The target is a HEAT repeat domain-containing protein from Candidatus Micrarchaeota, or possibly one domain of it: MASPSNPILERLMLNAIKDPGELAEFAASHENPEVCKEALDKLMKMDLLEERKAALICSVVKKTSHEPVARHALGYCAVSTLPDNVKARMLRKALDEIKFESVRKEMEAWLKEHGY

The starting design is a 79-residue minibinder: MTLYELLAEFMEIYVAGGPGAAKKAKKTLKKIKKKLKKVDKGKDPEEVFSEEELKLYKEAVEEAEEHLEEVEERDKAAQ

Modelled complex:
């Protein structure tokens, strides 16, 4: 499904998406990075298992064409209530797939800081 | 219903999908286009748009038509 670029339709589409997986795909593929960040914010407010939220956020980090969106998604991983060892495992699995060196360095810094 | 509310209805139908979604979305889009013409001509008793608002809604309707056409093409290819 093509993502709209018109400001009215962007907002309406974001409001209409109810499925967490579709919302994550929208966040990963939409052309406006500010709208992508809003989609991530909406996803994180949904009543979902923390492990599912983390998996969806990780998929956005891997797929996004916008460095700021990747950093925004990564920020949510950092504040997640998941145990640090679980977060570390997820970050390590994603390291080789990250498109942005600055984001990869932040992931590596987090792992080092927390002893992983 | 306002033009914004009709477009919201269109987007809800379009996103939800399922049987008959393309037909329902197309029907709603026809209502949207009729209302937009009335607002554009100053004949709508409920809504008066600035030049900027009118331009945004005209662009929104054009884009909505493109999205609907894409879905209709995908539905044909899936048959």
């Amino acid at each position: 499904m093509a993502s709209p670029s018109n400001p009215i339709l962007e907002r309406l589409m974001l409001n209409a998406i109810k499925d967490p997986g579709e919302l994550a795909e929208f966040a990963a593929s939409h052309e406006n990075p500010e709208v992508c960040k809003e989609a991530l914010d909406k996803l994180m407010k949904m009543d979902l298992l923390e492990e599912r939220k983390a998996a969806l956020i990780c998929s956005v980090v891997k797929k996004t064409s916008h460095e700021p969106v990747a950093r925004h998604a990564l920020g949510y991983c950092a504040v997640s209530t998941l145990p640090d060892n679980v977060k570390a495992r997820m970050l390590r699995k994603a390291l080789d797939e990250i498109k942005f060196e600055s984001v990869r360095k932040e992931m590596e810094a987090w792992l080092k800081e927390h002893g992983y | 219903m306002t033009l914004y509310e009709l477009l919201a209805e269109f987007m809800e139908i379009y996103v939800a999908g399922g049987p008959g979604a393309a037909k329902k979305a197309k029907k709603t889009l026809k209502k949207i286009k009729k209302k937009l013409k009335k607002v554009d001509k100053g004949k709508d008793p409920e809504e008066v748009f600035s030049e900027e608002e009118l331009k945004l809604y005209k662009e929104a309707v054009e884009e909505a038509e493109e999205h609907l056409e894409e879905v209709e093409e995908r539905d044909k290819a899936a048959q």

The site lies at the target's N-terminus, where a loop from M1 to N6 leads into a helix bearing the hydrophobic I8, L9, L12 and M13, followed by A16, I17 and K18. The binder covers it with its first and third helices. All structures and binding effects described here are computed, and none has been measured. Each round is compared with the reference, the best design so far, which at first is the starting design.

## Round 1: positions 59 and 60

What does E59T/A60M do to the binder? Predicted affinity falls sharply. In the third helix, binder A60 rests against target I8 and L9, while binder E59 only grazes target N6. The variant cannot be placed on the target with confidence. Methionine may be too large for the alanine's space, but the pair does not separate the two changes.

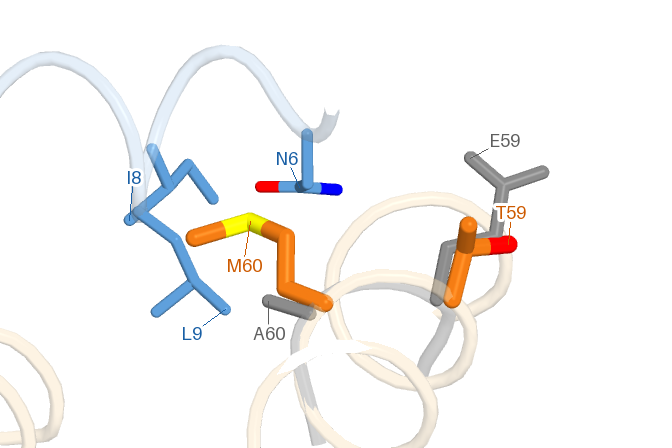
E59T/A60M overlaid on the reference pose near target N6, I8 and L9, with old side chains gray, new ones orange and target residues blue. The close-ups each come from a single predicted structure, whose polar contacts are dashed; the text follows the consensus of the predictions, so the two can differ.

## Round 2: position 60

How does A60E fare? It is a much poorer predicted binder. The alanine's contact with target I8 and L9 gives way to an uncertain binding mode. Glutamate would bring bulk and charge against hydrocarbon side chains, and either could be costly.

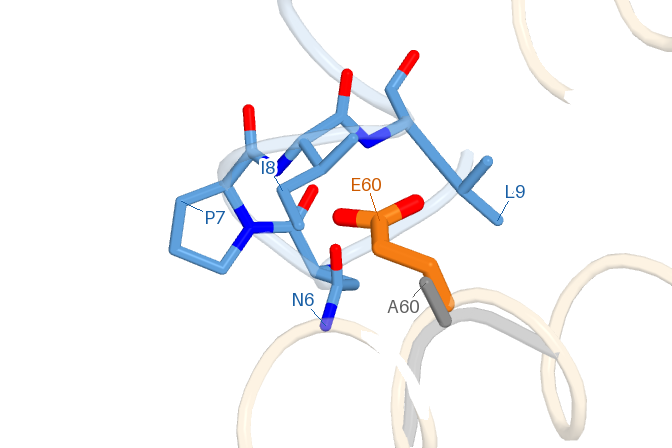
A60E overlaid on the reference pose beside target N6, P7, I8 and L9.

## Round 3: positions 14 and 74

What follows from Y14R/R74P? The design ranks far worse, with no reliable model of the complex. Binder Y14, in the first helix, lies against target M1, and binder R74 has no lasting contact. Losing the aromatic ring could matter, as could putting proline into the third helix.

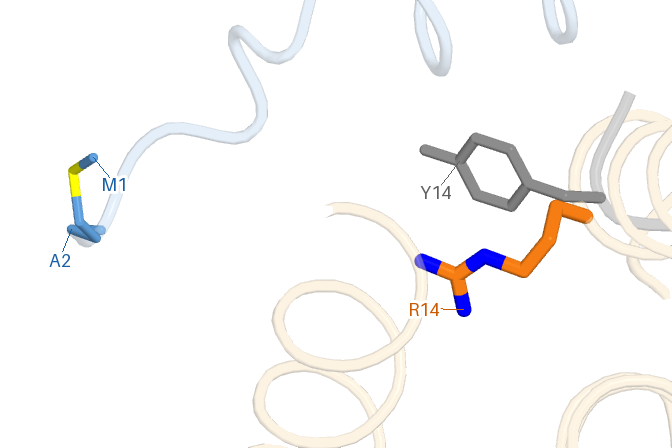
Y14R with target M1 and A2.

## Round 4: positions 4 and 64

What is the effect of Y4E/A64V? It is predicted to be strongly deleterious, and the binder's placement becomes uncertain. Binder Y4 covers target I8 and L12, a greasy surface that glutamate would suit poorly. Binder A64 just reaches target L9, and branched valine is less favorable in a helix. Either change may be responsible.

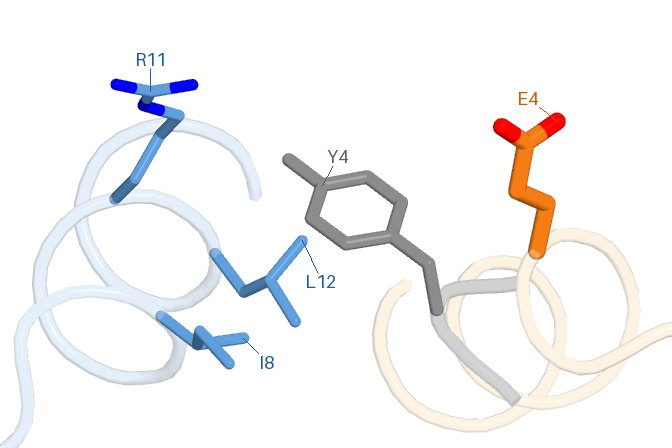
Y4E overlaid on the reference pose near target I8, R11 and L12.

## Round 5: position 59

What happens with the charge reversal E59R? Predicted affinity is much lower. Arginine brushes target N6 just as glutamate does, so the contacts do not explain the loss.

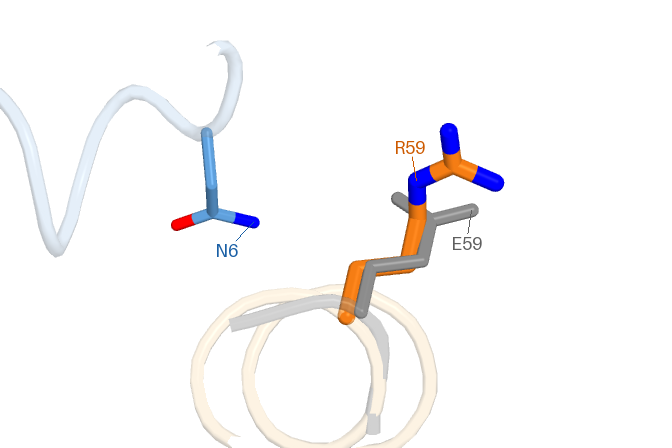
E59R beside target N6.

## Round 6: positions 63 and 70

Where does E63M/E70P rank? It ranks far worse. Binder E63 lies against target P4 and L9 and hydrogen-bonds to target S5 and to the backbone of S5 and N6. Methionine still contacts target P4, N6 and L9, but those bonds are gone. Proline at binder position 70 drops a faint contact with target A2 and may distort the helix, so the lost bonds are only one likely cause.

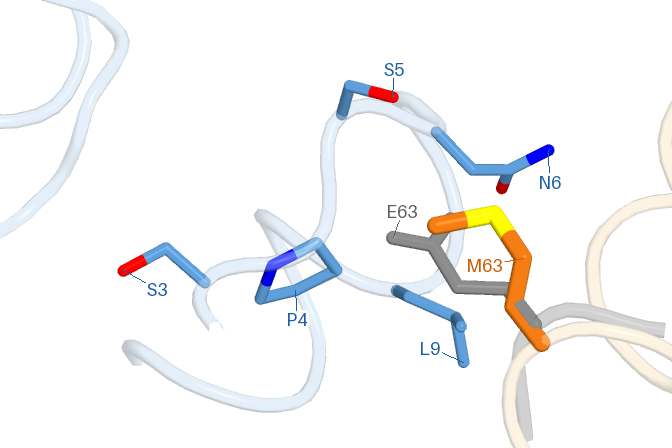
E63M among target S3, P4, S5, N6 and L9.

## Round 7: positions 11 and 70

What do the aromatic changes M11F/E70Y bring? Predicted affinity drops steeply. Binder F11 meets target L9, L12 and M13 as methionine does, while binder Y70 loses the light touch on target A2.

Elsewhere, binder Y4 gains contact with target R11 and a hydrogen bond to target N15, and binder L7 reaches target L12. Binder E63, however, loses its contact with target P4 and its bonds to target S5. The rigid ring at position 11 may shift the binder away from the loop, though neither change is tested alone.

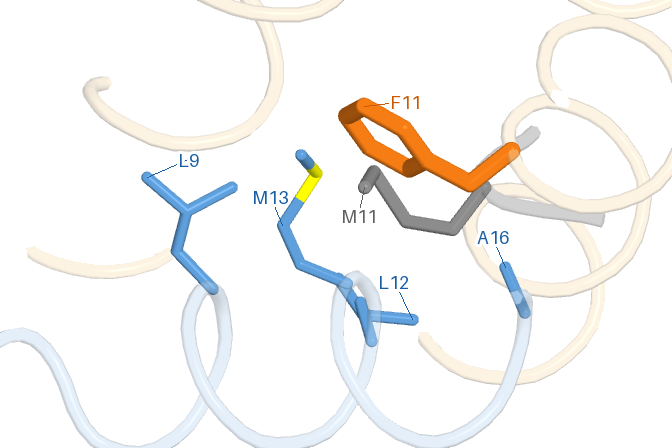
M11F with target L9, L12, M13 and A16.

## Round 8: position 74

How does R74W compare with the reference? It is a far poorer predicted binder, with no dependable placement. Binder R74, late in the third helix, makes no stable contact with the target, so no lost contact accounts for this. The result also shows that position 74 can be sensitive without a proline.

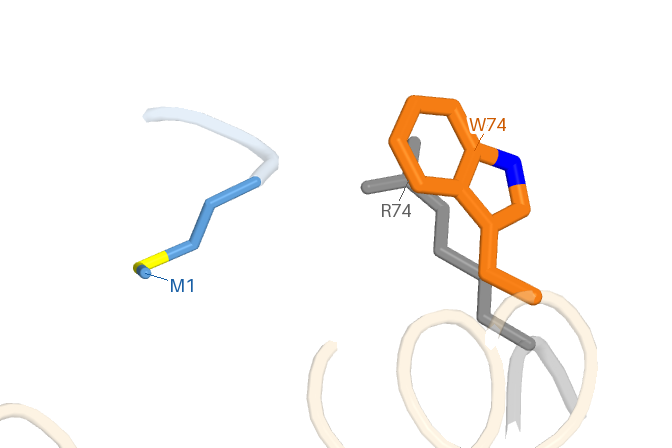
R74W overlaid on the reference pose, with target M1.

## Round 9: positions 8 and 56

What comes of A8M/L56F? The pair is predicted to be highly deleterious, leaving the complex uncertain. Binder A8 sits against target L12. Binder L56 leans on target P7 and I8, and its backbone hydrogen-bonds to target N6. Both replacements are hydrophobic but larger, so crowding at either position is plausible.

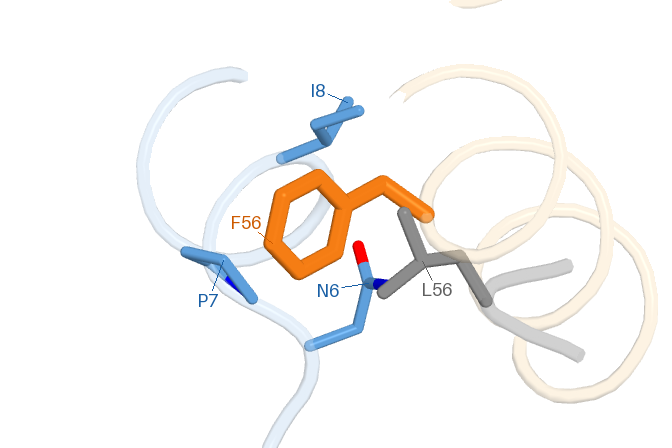
L56F near target N6, P7 and I8.

## Round 10: position 64

What does A64R do? Predicted affinity falls a long way, and no trustworthy binding mode emerges. Binder A64 only skims target L9. Together with the valine in round 4, this suggests little room for a larger side chain, although that earlier change was not isolated.

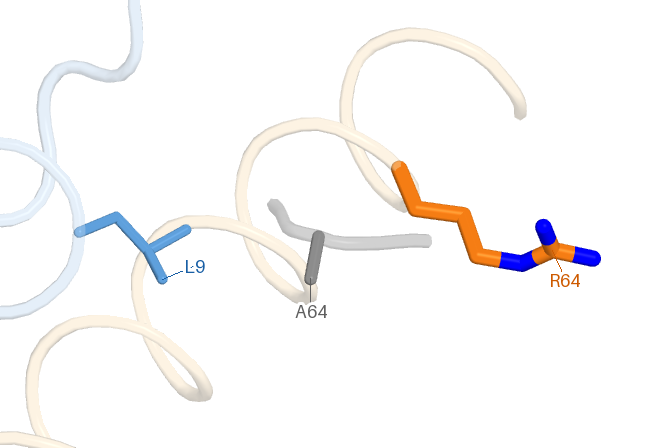
A64R overlaid on the reference pose next to target L9.

## Round 11: position 60

How does the modest enlargement A60V turn out? It ranks far worse. The alanine's fit against target I8 and L9 is replaced by an unreliable placement. Valine is uncharged, so size or shape seems a better explanation than charge at this position.

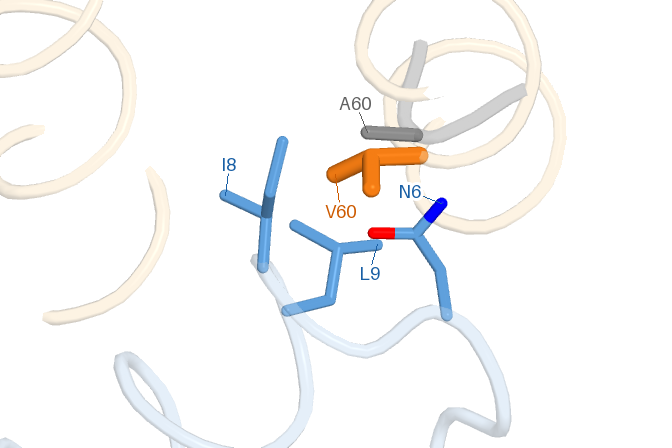
A60V overlaid on the reference pose beside target N6, I8 and L9.

## Round 12: position 60

What does A60M do on its own? Predicted affinity is far lower, again without a well-defined complex, so round 1 did not need E59T to produce a large loss. Glutamate, valine and methionine all fare badly here, which suggests that target I8 and L9 leave space for little more than a methyl group.

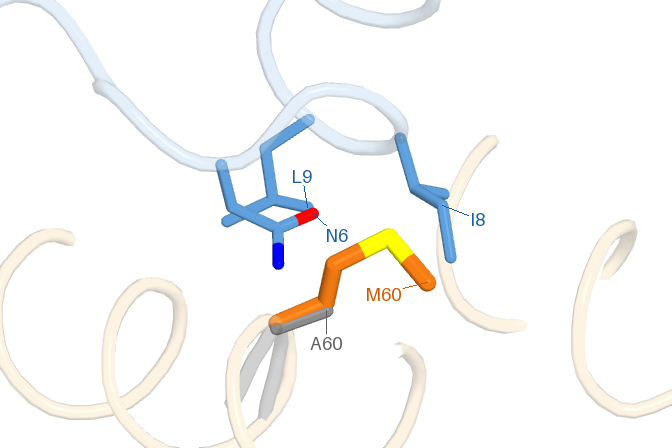
A60M overlaid on the reference pose beside target N6, I8 and L9.

## Round 13: positions 12 and 59

What is the outcome of E12D/E59F? The variant is a much poorer predicted binder and cannot be positioned reliably. Binder E12 rests on target A16 and forms a salt bridge with target K18, which the shorter aspartate might struggle to reach. Yet phenylalanine also replaces binder E59, near target N6, and round 5 shows that a change there can be costly by itself.

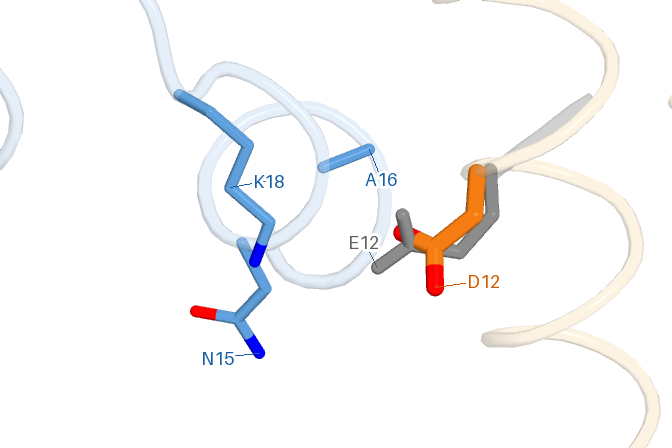
E12D with target N15, A16 and K18.

## Round 14: positions 56 and 67

How does L56E/H67L perform? Predicted affinity rises, and this design becomes the reference. Binder E56 only grazes target N6 and I8, giving up the leucine's packing on target P7 and I8 and the backbone bond to target N6. Binder L67 lightly touches target A2, P4 and L9, whereas histidine sat firmly against A2 and P4.

Binder E70 gains a hydrogen bond to the backbone of target A2. Binder E63 loses its bond to the side chain of target S5 but keeps those to the backbone. These mostly lighter contacts do not readily explain the gain. Leucine may suit the nonpolar surroundings and favor the helix, but neither change can be credited separately.

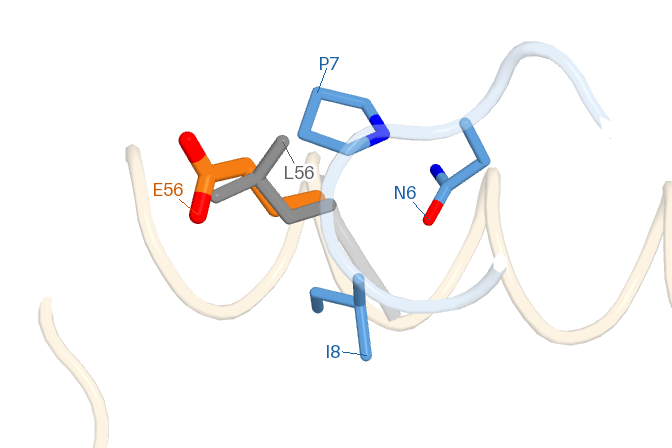
L56E near target N6, P7 and I8.

## Round 15: position 24

What does K24R change? It is predicted to be neutral, and the reference stays. Neither side chain at this position in the binder's second helix holds a contact with the target, and the positive charge is preserved.

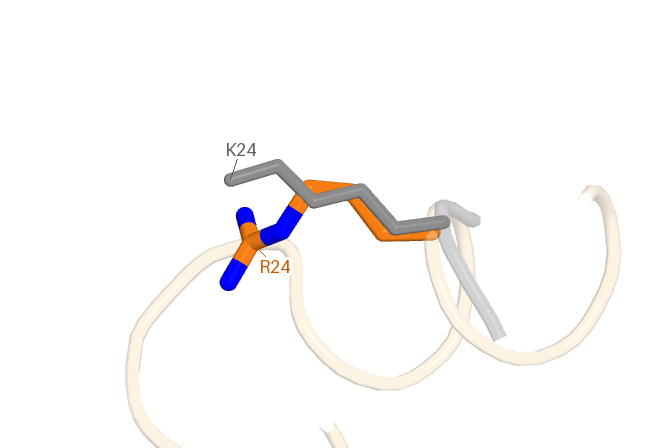
K24R, with no target residue near enough to draw.

## Round 16: position 75

And D75E? Predicted affinity is about the same, so the change is not kept. Near the end of the binder's third helix, both acidic side chains lack any persistent contact with the target.

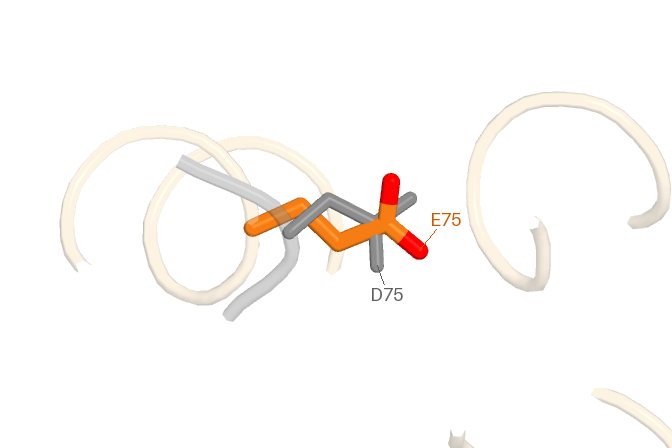
D75E, with no target residue in range.

## Round 17: positions 63 and 67

What results from E63Q/L67N? The design ranks worse. Binder Q63 contacts target P4, N6 and L9 but lacks the glutamate's bonds to the backbone of target S5 and N6. Binder N67 keeps only a faint touch on target P4, losing target A2 and L9. As in round 6, replacing the carboxylate removes the loop bonds, which suggests that it matters, though the polar asparagine may share the cost.

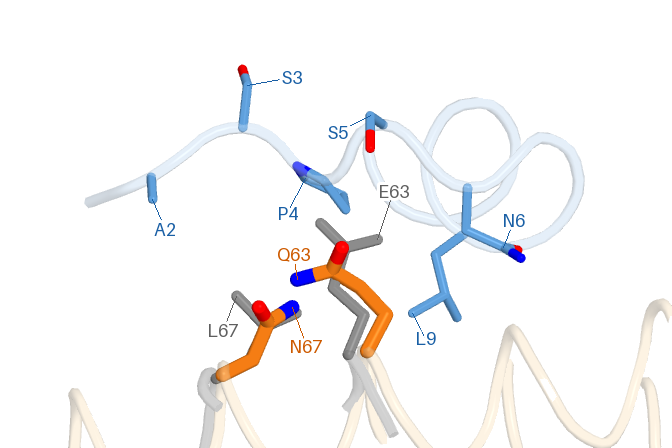
E63Q/L67N with target A2, S3, P4, S5, N6 and L9.

## Round 18: position 32

What is the effect of I32A? It is predicted to be beneficial and is carried forward. Neither isoleucine nor alanine at this second-helix position has a steady contact with the target. Even so, binder A8 now packs against target L12, as in the starting design, and binder L67 settles onto target P4. The effect is presumably indirect, perhaps a small adjustment in how the binder's helices fit together.

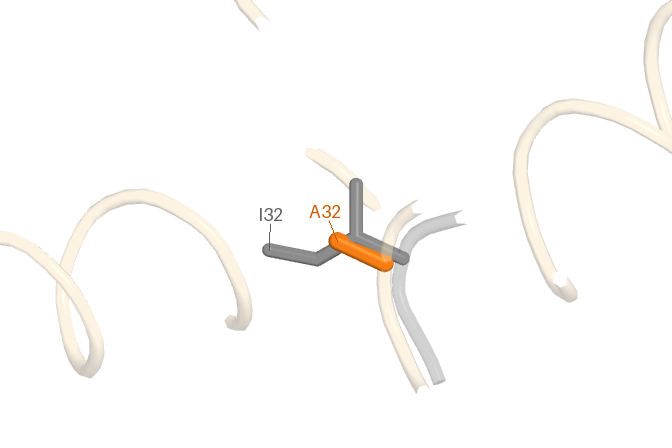
I32A, with no target residue close enough to show.

## What the target favors

The best design carries I32A/L56E/H67L, ranks far better than the start and has a confidently predicted interface: MTLYELLAEFMEIYVAGGPGAAKKAKKTLKKAKKKLKKVDKGKDPEEVFSEEELKEYKEAVEEAEELLEEVEERDKAAQ

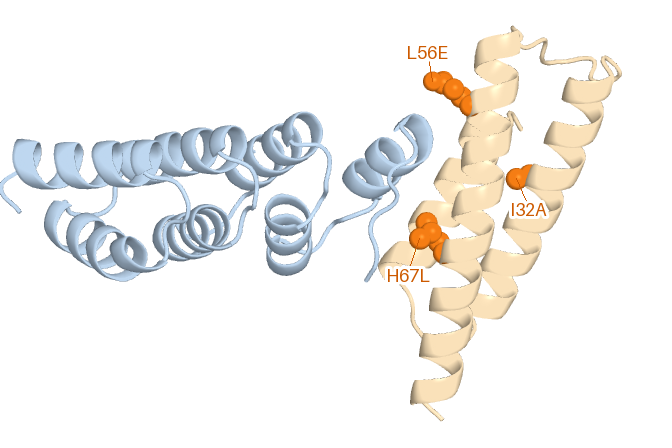
The final complex, with the target pale blue, the binder pale orange and the side chains that differ from the start as orange spheres.

The predictions favor a close nonpolar fit over the target's helix. Binder Y4 and Y57 cover target I8, binder Y4 and A8 meet target L12, and the flexible binder M11 spans target L9, L12 and M13. Binder V15 rests on target A16 and I17, next to the salt bridge from binder E12 to target K18. These preferences rest on modelled contacts and, for some positions, paired changes. The firmest evidence is for alanine at binder position 60, facing target I8 and L9, and a small residue also appears preferable at 64.

Along the target's N-terminal loop, the models favor glutamate at binder position 63 for bonding to the backbone of target S5 and N6. Binder L67 lies against target P4, and binder Y14 contacts target M1 and, in the final model, hydrogen-bonds to the backbone of target A2. Position 56 need not be hydrophobic, at least alongside L67, and alanine is favored over isoleucine at 32, away from the site.

The predictions argue against added bulk at the close-fitting positions, against removing the carboxylate at 63 and, less certainly, against proline in the third helix. They also favor keeping binder E59 and R74, where changes carry large predicted costs despite little or no direct contact with the target.